# Reading an antibody interface on a DUF721 protein

## The surface under the antibody

Let's start with the surface the binder covers. It is helical, with a greasy strip made of the target's L40, M41, A44, I45, I68, L72 and M82. Around that strip stand lysines, K39, K43, K47, K78 and K85, with two acids, E71 and E86, among them. So a binder meets oil in the middle and mostly positive charge at the rim.

The target is a DUF721 domain-containing protein from Flavobacteriales, possibly one domain of it. The binder is an antibody Fv: a heavy chain, HC, and a light chain, LC. Every structure and every binding result I describe is calculated; none has been measured at the bench. Residues are numbered straight along each chain as shown.

Target sequence: MSKRNSNEEKIDEVWLKLIKSYGLARNYEEYQISQAYHKLMGKAITKYTEDLYYKEHRLYVRLTNAVIREELSMGKTKFIEMINKELGEELVLDVVFS

Starting design, HC and LC: VH: EVQLVESGGGLIQPGGSLRLSCVVSGFTISDYYMSWIRQAPGKGLEWVSVITFISIIEYADSVKGRFTISRDSSQNTLYLQMNSLRAEDTAVYYCARYMGSDVAWGQGTLVTVSS VL: DIQMTQSPSPLSASVGDRVTITCQASQDVSNFFNWYQQKPGKAPKLLIHDASKLEAGVPSRFSGSGSGTDFTFTISSLQPEDIATYYCQQGYGTPSTFGGGTKVEIK

In silico complex, binder last:
């Protein structure tokens, strides 16, 4: 179970503890990462995003455009830095654009 | 310290051309979305153009075909080439950087298109 | 384009009043939503990002709320230095569009 520090003090705090306790932290983390991705990239890029999947600190992004896939792959280090900054936590250690 | 400094504004006749520059410091220009936003005298804010960190470019319909956004990463400078200028293009032009929640604006440069 | 309908415009209030400005987006923009303050002759200043998160150095009397299509900006107790035009902006779509602005004046 990954340990997640949260600022939610009431119902949200209880839900987060439950999610982390039963392996559901991955689903919540994937939700957080999905929100950060869409915010960071904006619709100009996300309209080409077919699917997002997060497992073991690696984010998988499936894209429908090969040029965008190649451009994002070339900047993956910067992408990782930016998405973690948006998240406020070092949740993403690697990214694969496919 | 993040700074964005616009220049190149001035008085031009309709049909003329101008190139605006925005020199940035405190960050690498190619790491961010860069935008031009304009404000006609006494009016609201209008988005003009964006270039994403992967060089996807978009324009407002009102300027499409007349304006060209570009950047030079070696000079940390954003450009807006404005051709076929019209009176309606009269505005203060702002350079802005953003990425997610991170937003910064320049102070603007005035473009006046008048006979 | 995503239309942003901002109201009221203009707005007159007294010092100490609670001021409320609303924005409606023509489609869901999640919380990709900002509020700006602009004083005459100056660039817009970002006050609130992500619909409700205050920028560093912004007084706590400013607040924002909302998600999706309906957003609210509040000054809990209007001060003389808050005379300005306020703009909402969505950052979800391209173009990133602005509301028409609300000029706040002291009556």
């Amino acid at each position: 179970m990954s340990k997640r520090n949260s600022n939610e003090e009431k119902i949200d705090e209880v839900w987060l503890k439950l999610i982390k306790s039963y392996g559901l932290a991955r689903n919540y983390e994937e939700y957080q990462i999905s929100q950060a991705y869409h915010k960071l990239m904006g619709k100009a890029i996300t309209k080409y995003t077919e699917d997002l999947y997060y497992k073991e600190h690696r984010l998988y992004v499936r894209l429908t455009n090969a040029v965008i896939r190649e451009e994002l792959s070339m900047g993956k280090t910067k992408f990782i830095e930016m998405i973690n900054k948006e998240l406020g936590e070092e949740l993403v250690l690697d990214v694969v654009f496919s | 310290e993040v700074q964005l400094v616009e220049s190149g504004g001035g008085l031009i006749q309709p049909g003329g051309s101008l190139r605006l520059s925005c020199v940035v410091s405190g960050f690498t220009i190619s790491d961010y979305y860069m935008s031009w936003i304009r404000q006609a005298p006494g009016k609201g804010l209008e988005w003009v153009s964006v270039i994403t960190f992967i060089s996807i470019i978009e324009y407002a319909d009102s300027v499409k075909g007349r304006f060209t956004i570009s950047r030079d990463s070696s000079q940390n400078t954003l450009y807006l080439q404005m051709n076929s200028l019209r009176a309606e293009d009269t505005a203060v032009y702002y350079c802005a950087r953003y990425m997610g929640s991170d937003v910064a604006w320049g102070q603007g440069t005035l473009v006046t298109v008048s006979s | 384009d995503i239309q942003m309908t901002q109201s009221p415009s203009p707005l007159s209030a007294s010092v100490g009043d609670r001021v409320t400005i609303t924005c409606q987006a023509s489609q869901d923009v999640s919380n990709f939503f900002n509020w700006y303050q602009q004083k005459p002759g100056k660039a817009p200043k970002l006050l609130i990002h992500d619909a409700s998160k205050l920028e560093a150095g912004v007084p706590s009397r400013f607040s924002g709320s909302g998600s999706g299509t309906d957003f609210t900006f509040t000054i809990s107790s209007l001060q003389p230095e808050d005379i300005a035009t306020y703009y909402c902006q969505q950052g979800y779509g391209t173009p990133s569009t602005f509301g028409g602005g609300t000029k706040v004046e002291i009556k």

In the starting model, HC loop 2 lays F53, I54 and I56 on the greasy strip. HC D31, E58 and D102 pair with the target's K78, K47 and K85, and LC D50 pairs with K39.

## HC loops 1 and 2, over M41 and I45

The first mutant carries two swaps, HC Y33H in loop 1 and LC G91D in loop 3. Together they are predicted to boost binding by a large margin, and this becomes the best design so far. Y33 packs on the target's M41 and hydrogen-bonds to its backbone. H33 keeps both contacts and adds a bond to the backbone of L40. Nearby, HC T52 now packs on I45, and HC I56 and E58 reach A44. Histidine is smaller than tyrosine yet still polar, which may suit this spot. LC D91 has no steady contact, and the two swaps aren't separated, so neither gets sole credit.

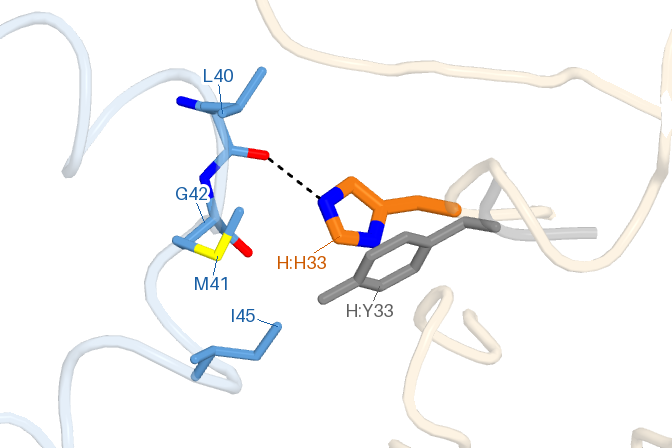
Close-up of HC Y33H, with the old side chain in gray, the new one in orange and the target's L40, M41, G42 and I45 in blue. Throughout, dashed lines are the polar contacts of just the one model drawn; the text counts only contacts that most of the models share.

Next comes a single swap in HC loop 2, I54V. It is predicted to be tolerated, with no real change in binding, so the best design so far stays as it is. I54 packs on the target's I45, I68, E71 and L72. V54 keeps all of these but I68, and LC F32 loses its touch on Q35. Valine is shorter but just as greasy, which probably explains why so little changes.

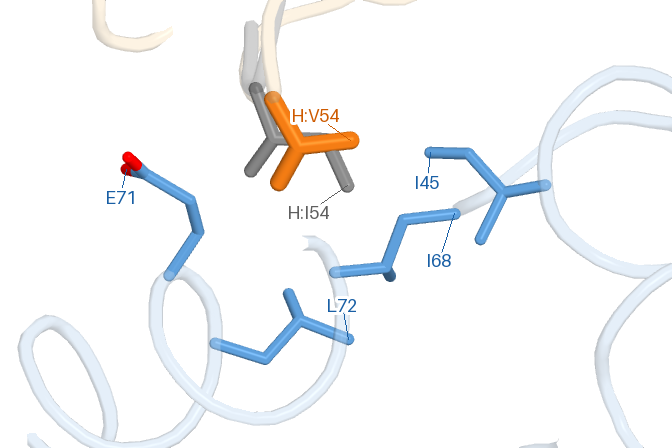
Close-up of HC I54V beside the target's I45, I68, E71 and L72.

Back to position 33, with HC H33F joined by LC Y92D in loop 3. The modelled interaction gets much weaker, and the mutant is dropped. F33 still packs on M41 and adds I45, but the hydrogen bonds to the backbone of L40 and M41 are gone. Phenylalanine's side chain can't make them, and that may be part of the cost. On the LC side, D92 gains a salt bridge with the target's K43, where Y92 had only a light touch. So a new charge pair doesn't save this combination, and we can't say which swap hurts more.

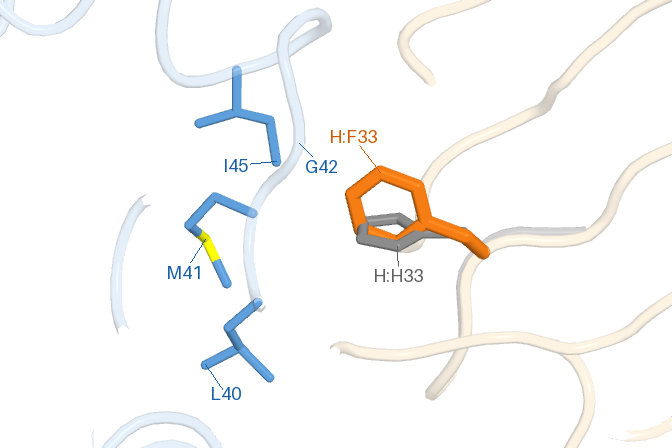
Close-up of HC H33F beside the target's L40, M41, G42 and I45.

## Both chains, from the greasy strip to the lysines

This mutant has four swaps: HC F53Q in loop 2, HC D102E in loop 3, LC D50L in loop 2 and LC T94K in loop 3. It strongly underperforms the best design so far in silico, and nothing carries forward. F53 packs on the target's M41, I45 and L72; Q53 only grazes them. E102 keeps the salt bridge with K85. L50 still packs on K39 but has lost its salt bridge, and K94 sits near K47, positive beside positive. The charge changes on the LC look like a poor match for a lysine-rich rim, though the four swaps can't be untangled.

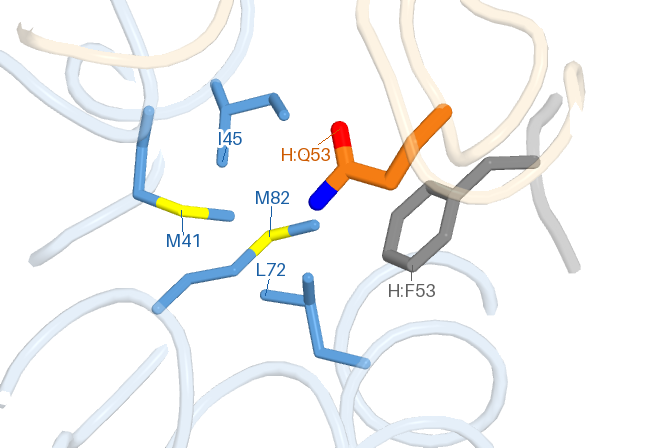
Close-up of HC F53Q beside the target's M41, I45, L72 and M82.

Now two HC swaps, I54D in loop 2 and M99K in loop 3. They are expected to reduce affinity severely, so we keep what we had. Before the change, I54 lies on I45, I68, E71 and L72, while M99 packs on the target's L40 and M82. Afterwards the model can't place the mutant reliably, so there are no new contacts to read. Both swaps put a charge where a greasy side chain was, and that is the likely trouble.

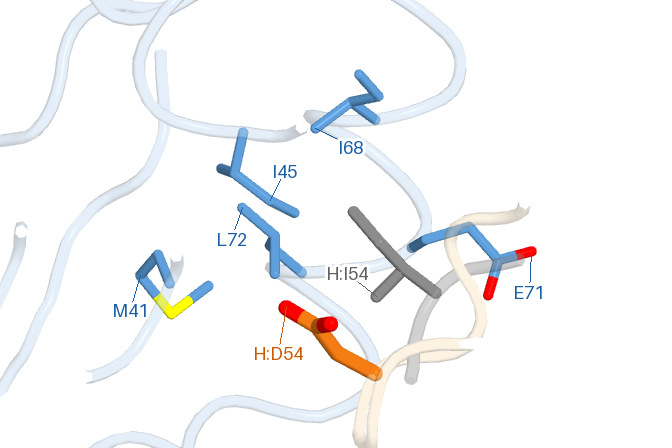
Close-up of HC I54D beside the target's M41, I45, I68, E71 and L72.

Over to LC loop 2 for a lone swap, S52V. Predicted binding is essentially unchanged, and the best design so far stands. Neither serine nor valine makes a steady contact with the target, so there is little here for the swap to alter.

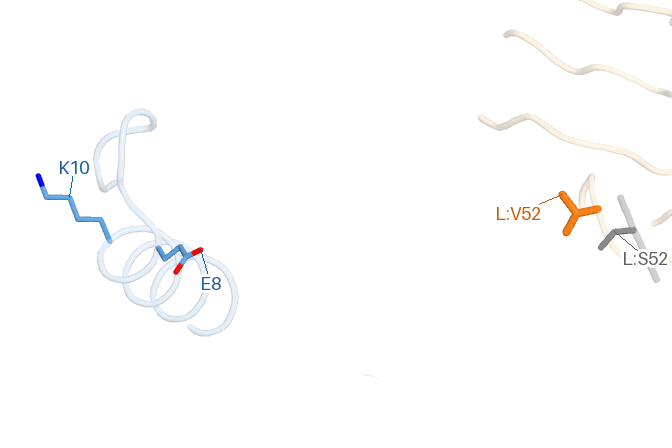
Close-up of LC S52V, with the target's E8 and K10 drawn.

## Deeper into HC loop 2, around A44 and I68

Here are four swaps, all in the HC: H33I in loop 1, I56V in loop 2, and M99L and G100Q in loop 3. The combination is predicted to be badly damaging and is set aside. In the design it starts from, H33 bonds to the backbone of L40 and M41, I56 packs on the target's A44, I45, Y48 and I68, and M99 covers L40 and M82. G100 makes only slight contact. The mutant has no dependable placement, so its own contacts stay unknown. Isoleucine can't form H33's hydrogen bonds, which is one plausible loss among four changes.

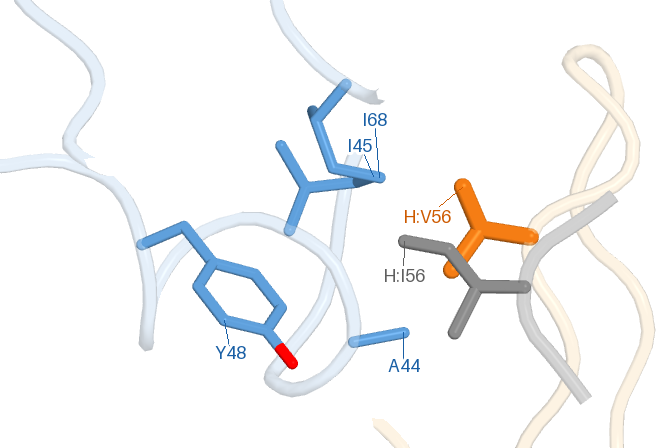
Close-up of HC I56V beside the target's A44, I45, Y48 and I68.

Position 56 comes round again: HC T52I and I56V in loop 2, with LC D50Y and K53P in loop 2 of the other chain. Binding is predicted to diminish greatly, and the best design so far holds its place. T52 packs on I45, I56 covers its greasy patch, and LC D50 both packs on and pairs with K39. LC K53 has no steady contact. Once more the model gives no trustworthy arrangement. Tyrosine has no negative charge to offer K39, so a lost salt bridge may contribute, but the contacts can't settle it.

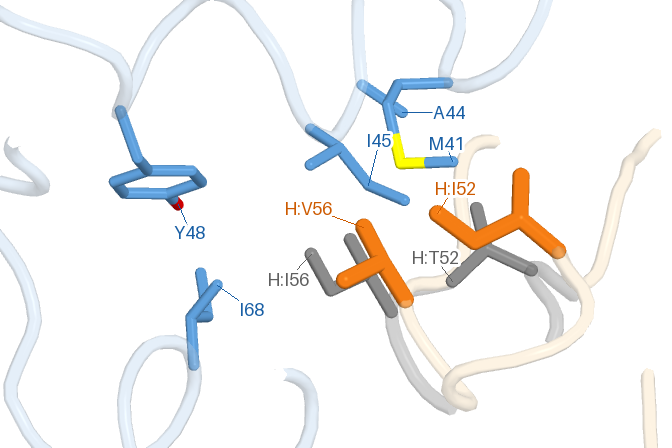
Close-up of HC T52I and I56V near the target's M41, A44, I45, Y48 and I68, with the mutant laid onto the earlier design's pose.

The next mutant combines HC D31W in loop 1, HC E58A in loop 2, LC N31L in loop 1 and LC S52H in loop 2. It is expected to reduce affinity, plainly though not drastically, and is not kept. W31 packs on K78 and M82, but the salt bridge from D31 to K78 is gone. A58 loses both the packing on A44 and the salt bridge with K47. LC L31 and H52 find no steady contact. HC H33, HC T52 and LC F32 also each lose a packing contact. Giving up two negative charges beside lysines probably hurts, but four swaps share the result.

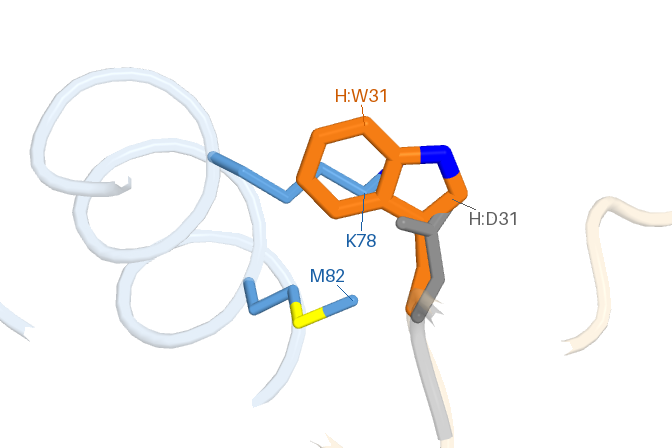
Close-up of HC D31W beside the target's K78 and M82.

Two swaps follow, HC I56E in loop 2 and LC G93N in loop 3. The pair is predicted to weaken binding by a clear step, so the earlier design remains. I56 packs on A44, I45, Y48 and I68; E56 holds only I68. Meanwhile LC N93 gains a hydrogen bond to K43. A charged side chain is likely a poor fit for this greasy patch, and the new bond across the interface doesn't make up the difference.

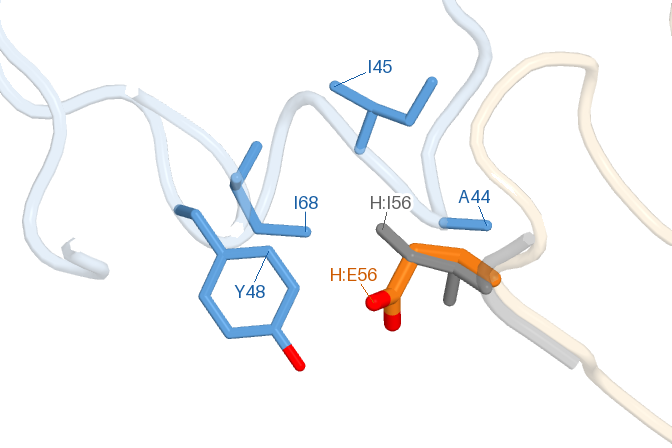
Close-up of HC I56E beside the target's A44, I45, Y48 and I68.

Then HC F53I in loop 2, HC G100E and S101G in loop 3, and LC S52G in loop 2. This set falls far behind the best design so far in silico and goes no further. F53 packs on M41, I45 and L72, and S101 hydrogen-bonds to the target's E86 through both its backbone and its side chain. What replaces these contacts is unclear, because the modelled complex is unreliable. Glycine has no side chain to repeat the serine's bond, which may matter, but no swap here is tested alone.

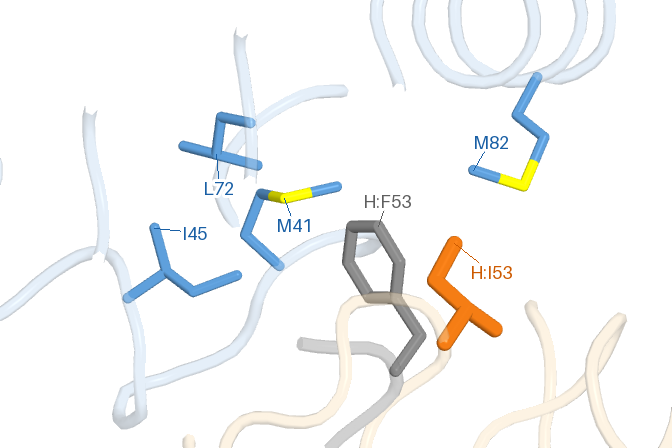
Close-up of HC F53I beside the target's M41, I45, L72 and M82.

## LC loops 1 and 3, facing K39 and K43

Now HC F53L in loop 2 arrives with three LC swaps: N31D in loop 1, and D91N and T94D in loop 3. The mutant is predicted to be advantageous, by a clear margin, and becomes the best design so far. L53 touches only I45, and lightly, so the packing from F53 has thinned. LC D31 gains a salt bridge with the target's K39, and LC D94 packs on K43. N91, like D91 before it, has no steady contact. HC Y32 picks up M82, while LC F32 lets go of Q35. Added negative charge near lysines is a reasonable explanation, but the gain belongs to the set.

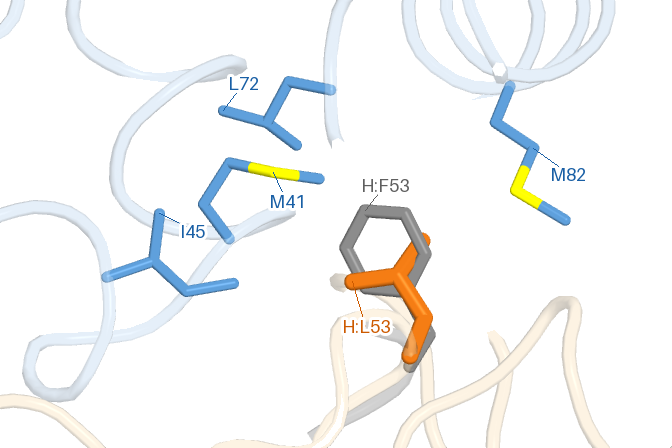
Close-up of HC F53L beside the target's M41, I45, L72 and M82.

From that design we get HC D31F in loop 1, HC I54K in loop 2, HC G100Q in loop 3 and LC F32P in loop 1. The modelled interaction becomes far weaker, and the swaps are discarded. Beforehand, HC D31 pairs with K78, I54 sits on the greasy strip, and LC F32 packs on the target's H38 and K39. Afterwards there is no credible pose to compare. Lysine at 54 puts a charge among I45, I68 and L72, a likely problem, although three other swaps come with it.

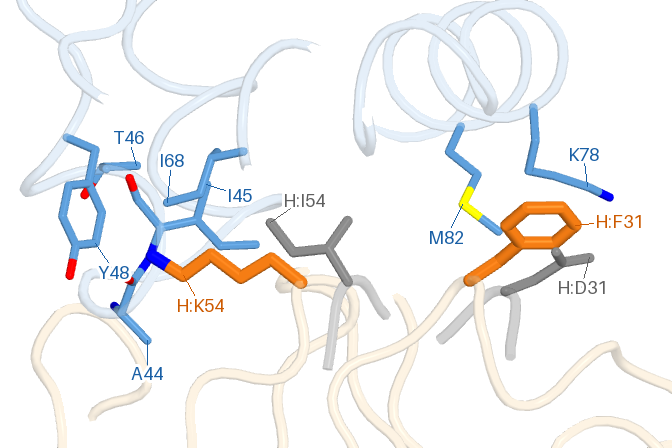
Close-up of HC D31F and I54K near the target's A44, I45, T46, Y48, I68, K78 and M82, with the mutant laid onto the earlier design's pose.

## HC loop 3, between M82 and K85

A single swap now, HC M99Y. It is predicted to enhance affinity clearly, and it is carried forward as the best design so far. M99 packs on L40 and M82; Y99 covers those two plus M41 and K78. Its neighbors adjust: HC Y32 now packs on and hydrogen-bonds to K78, and HC D102 touches M82. In exchange, H33 loses its bond to the backbone of M41, and I56 loses I68. The broad aromatic ring probably covers more of this mixed greasy and lysine surface. With nothing else changed, the credit goes to this swap.

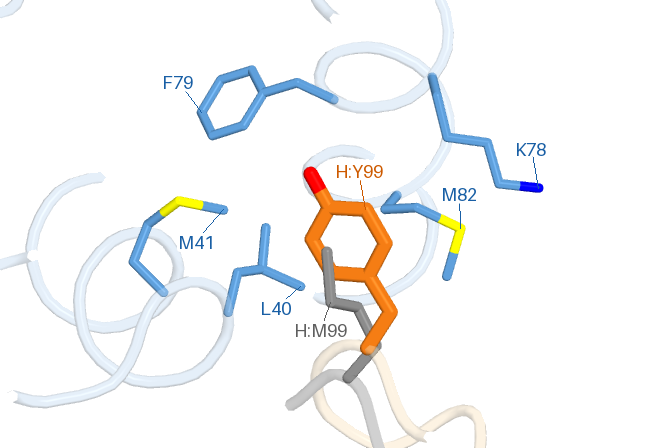
Close-up of HC M99Y beside the target's L40, M41, K78, F79 and M82.

Next, HC L53Y in loop 2, HC G100Y in loop 3, LC F32M in loop 1 and LC Y92N in loop 3. This mutant is predicted to be severely damaging, and the previous design stays. That may surprise you, since Y53 packs on M41 and M82, and Y100 packs on K39 and E86. But the whole pose shifts. HC Y32 loses K78, LC M32 loses H38, and LC N92 barely reaches K43. The added bulk of two tyrosines may drive the shift, but the contacts alone don't explain so large a drop.

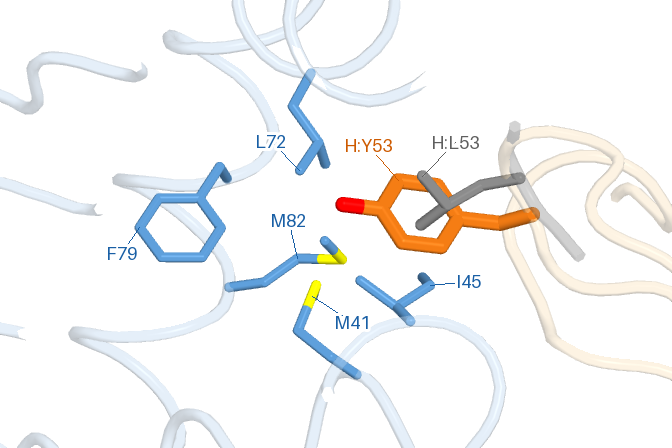
Close-up of HC L53Y beside the target's M41, I45, L72, F79 and M82.

Staying in HC loop 3, we have Y99H and D102E together. Affinity is expected to fall steeply, so neither swap is kept. H99 packs only on M82, and E102 barely touches K85, where D102 had a salt bridge. HC Y32 loses K78 and LC Y92 loses K43. HC D31 regains its salt bridge with K78, and H33 its bond to the backbone of M41, yet the balance is still poor. Histidine's smaller ring probably covers less than tyrosine's, though D102E shares the blame.

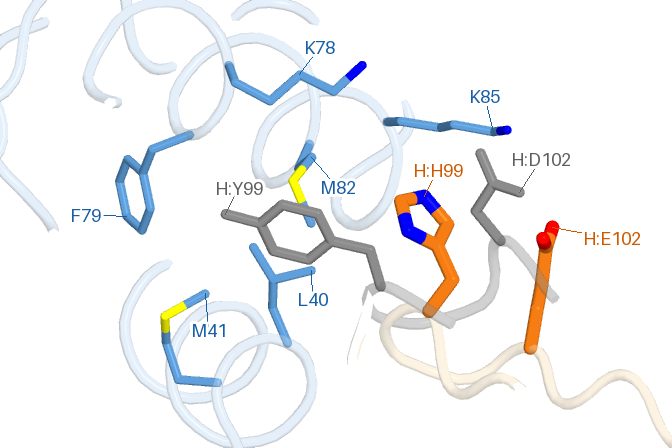
Close-up of HC Y99H and D102E beside the target's L40, M41, K78, F79, M82 and K85.

One more swap, LC K53R in loop 2. It is predicted to be neutral, leaving the best design so far in place. K53 barely touches E86, while R53 hydrogen-bonds to that residue's backbone. Both side chains are positive, so the local chemistry hardly changes, and the extra bond brings no predicted gain.

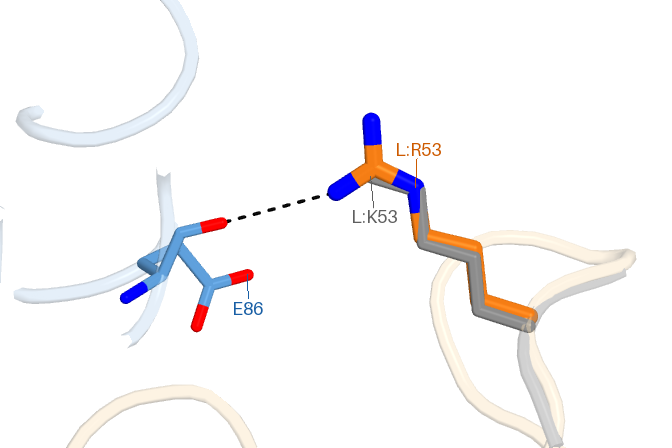
Close-up of LC K53R beside the target's E86, with the old binder laid onto the new pose.

## The whole interface

So the overall best is the design that gained HC M99Y. It differs from the start by HC Y33H, F53L and M99Y, and by LC N31D, G91N and T94D. Its predicted binding is far stronger than the starting design's.

Final design, HC and LC: VH: EVQLVESGGGLIQPGGSLRLSCVVSGFTISDYHMSWIRQAPGKGLEWVSVITLISIIEYADSVKGRFTISRDSSQNTLYLQMNSLRAEDTAVYYCARYYGSDVAWGQGTLVTVSS VL: DIQMTQSPSPLSASVGDRVTITCQASQDVSDFFNWYQQKPGKAPKLLIHDASKLEAGVPSRFSGSGSGTDFTFTISSLQPEDIATYYCQQNYGDPSTFGGGTKVEIK

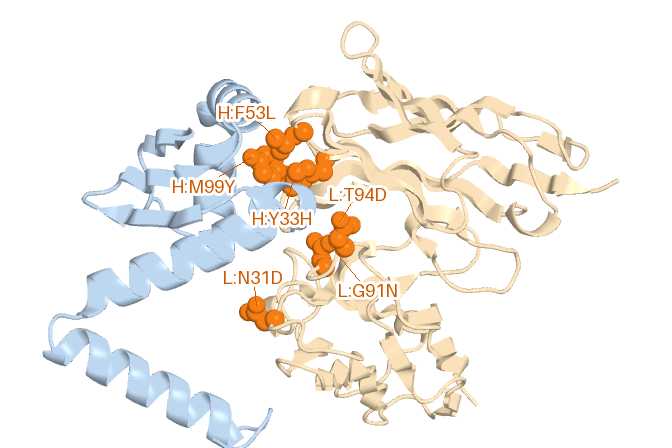
The whole final complex, with the target in pale blue, the binder in pale orange, and the side chains that differ from the start as orange spheres.

## What this target wants from a binder

The predictions favor a greasy HC loop 2 over the target's central strip. Position 54 accepts isoleucine or valine, while aspartate and lysine appear only in mutants that fall sharply. Position 56 looks best as isoleucine; valine and glutamate both lose, always in company. Position 53 is harder to read: leucine belongs to a winning set, but glutamine, isoleucine and tyrosine to losing ones.

HC 99 gives the cleanest lesson, a broad aromatic tyrosine over L40, M41, K78 and M82. At HC 33, the models favor histidine, which can hydrogen-bond to the target's backbone, over phenylalanine or isoleucine, though never in isolation. Keeping HC S101 by E86 and HC D102 by K85 also looks sensible.

On the LC, acids at 31 and 50 suit K39, and one at 94 sits well by K43. Yet acid isn't a cure-all: LC Y92D gains a salt bridge in a mutant that does much worse. LC 52 and 53 leave some freedom, since S52V and K53R change little.

What to avoid, then? Charge in the greasy strip, added positive charge facing the lysines, and, more tentatively, any side chain at HC G100, where glutamine, glutamate and tyrosine all turn up in losing combinations.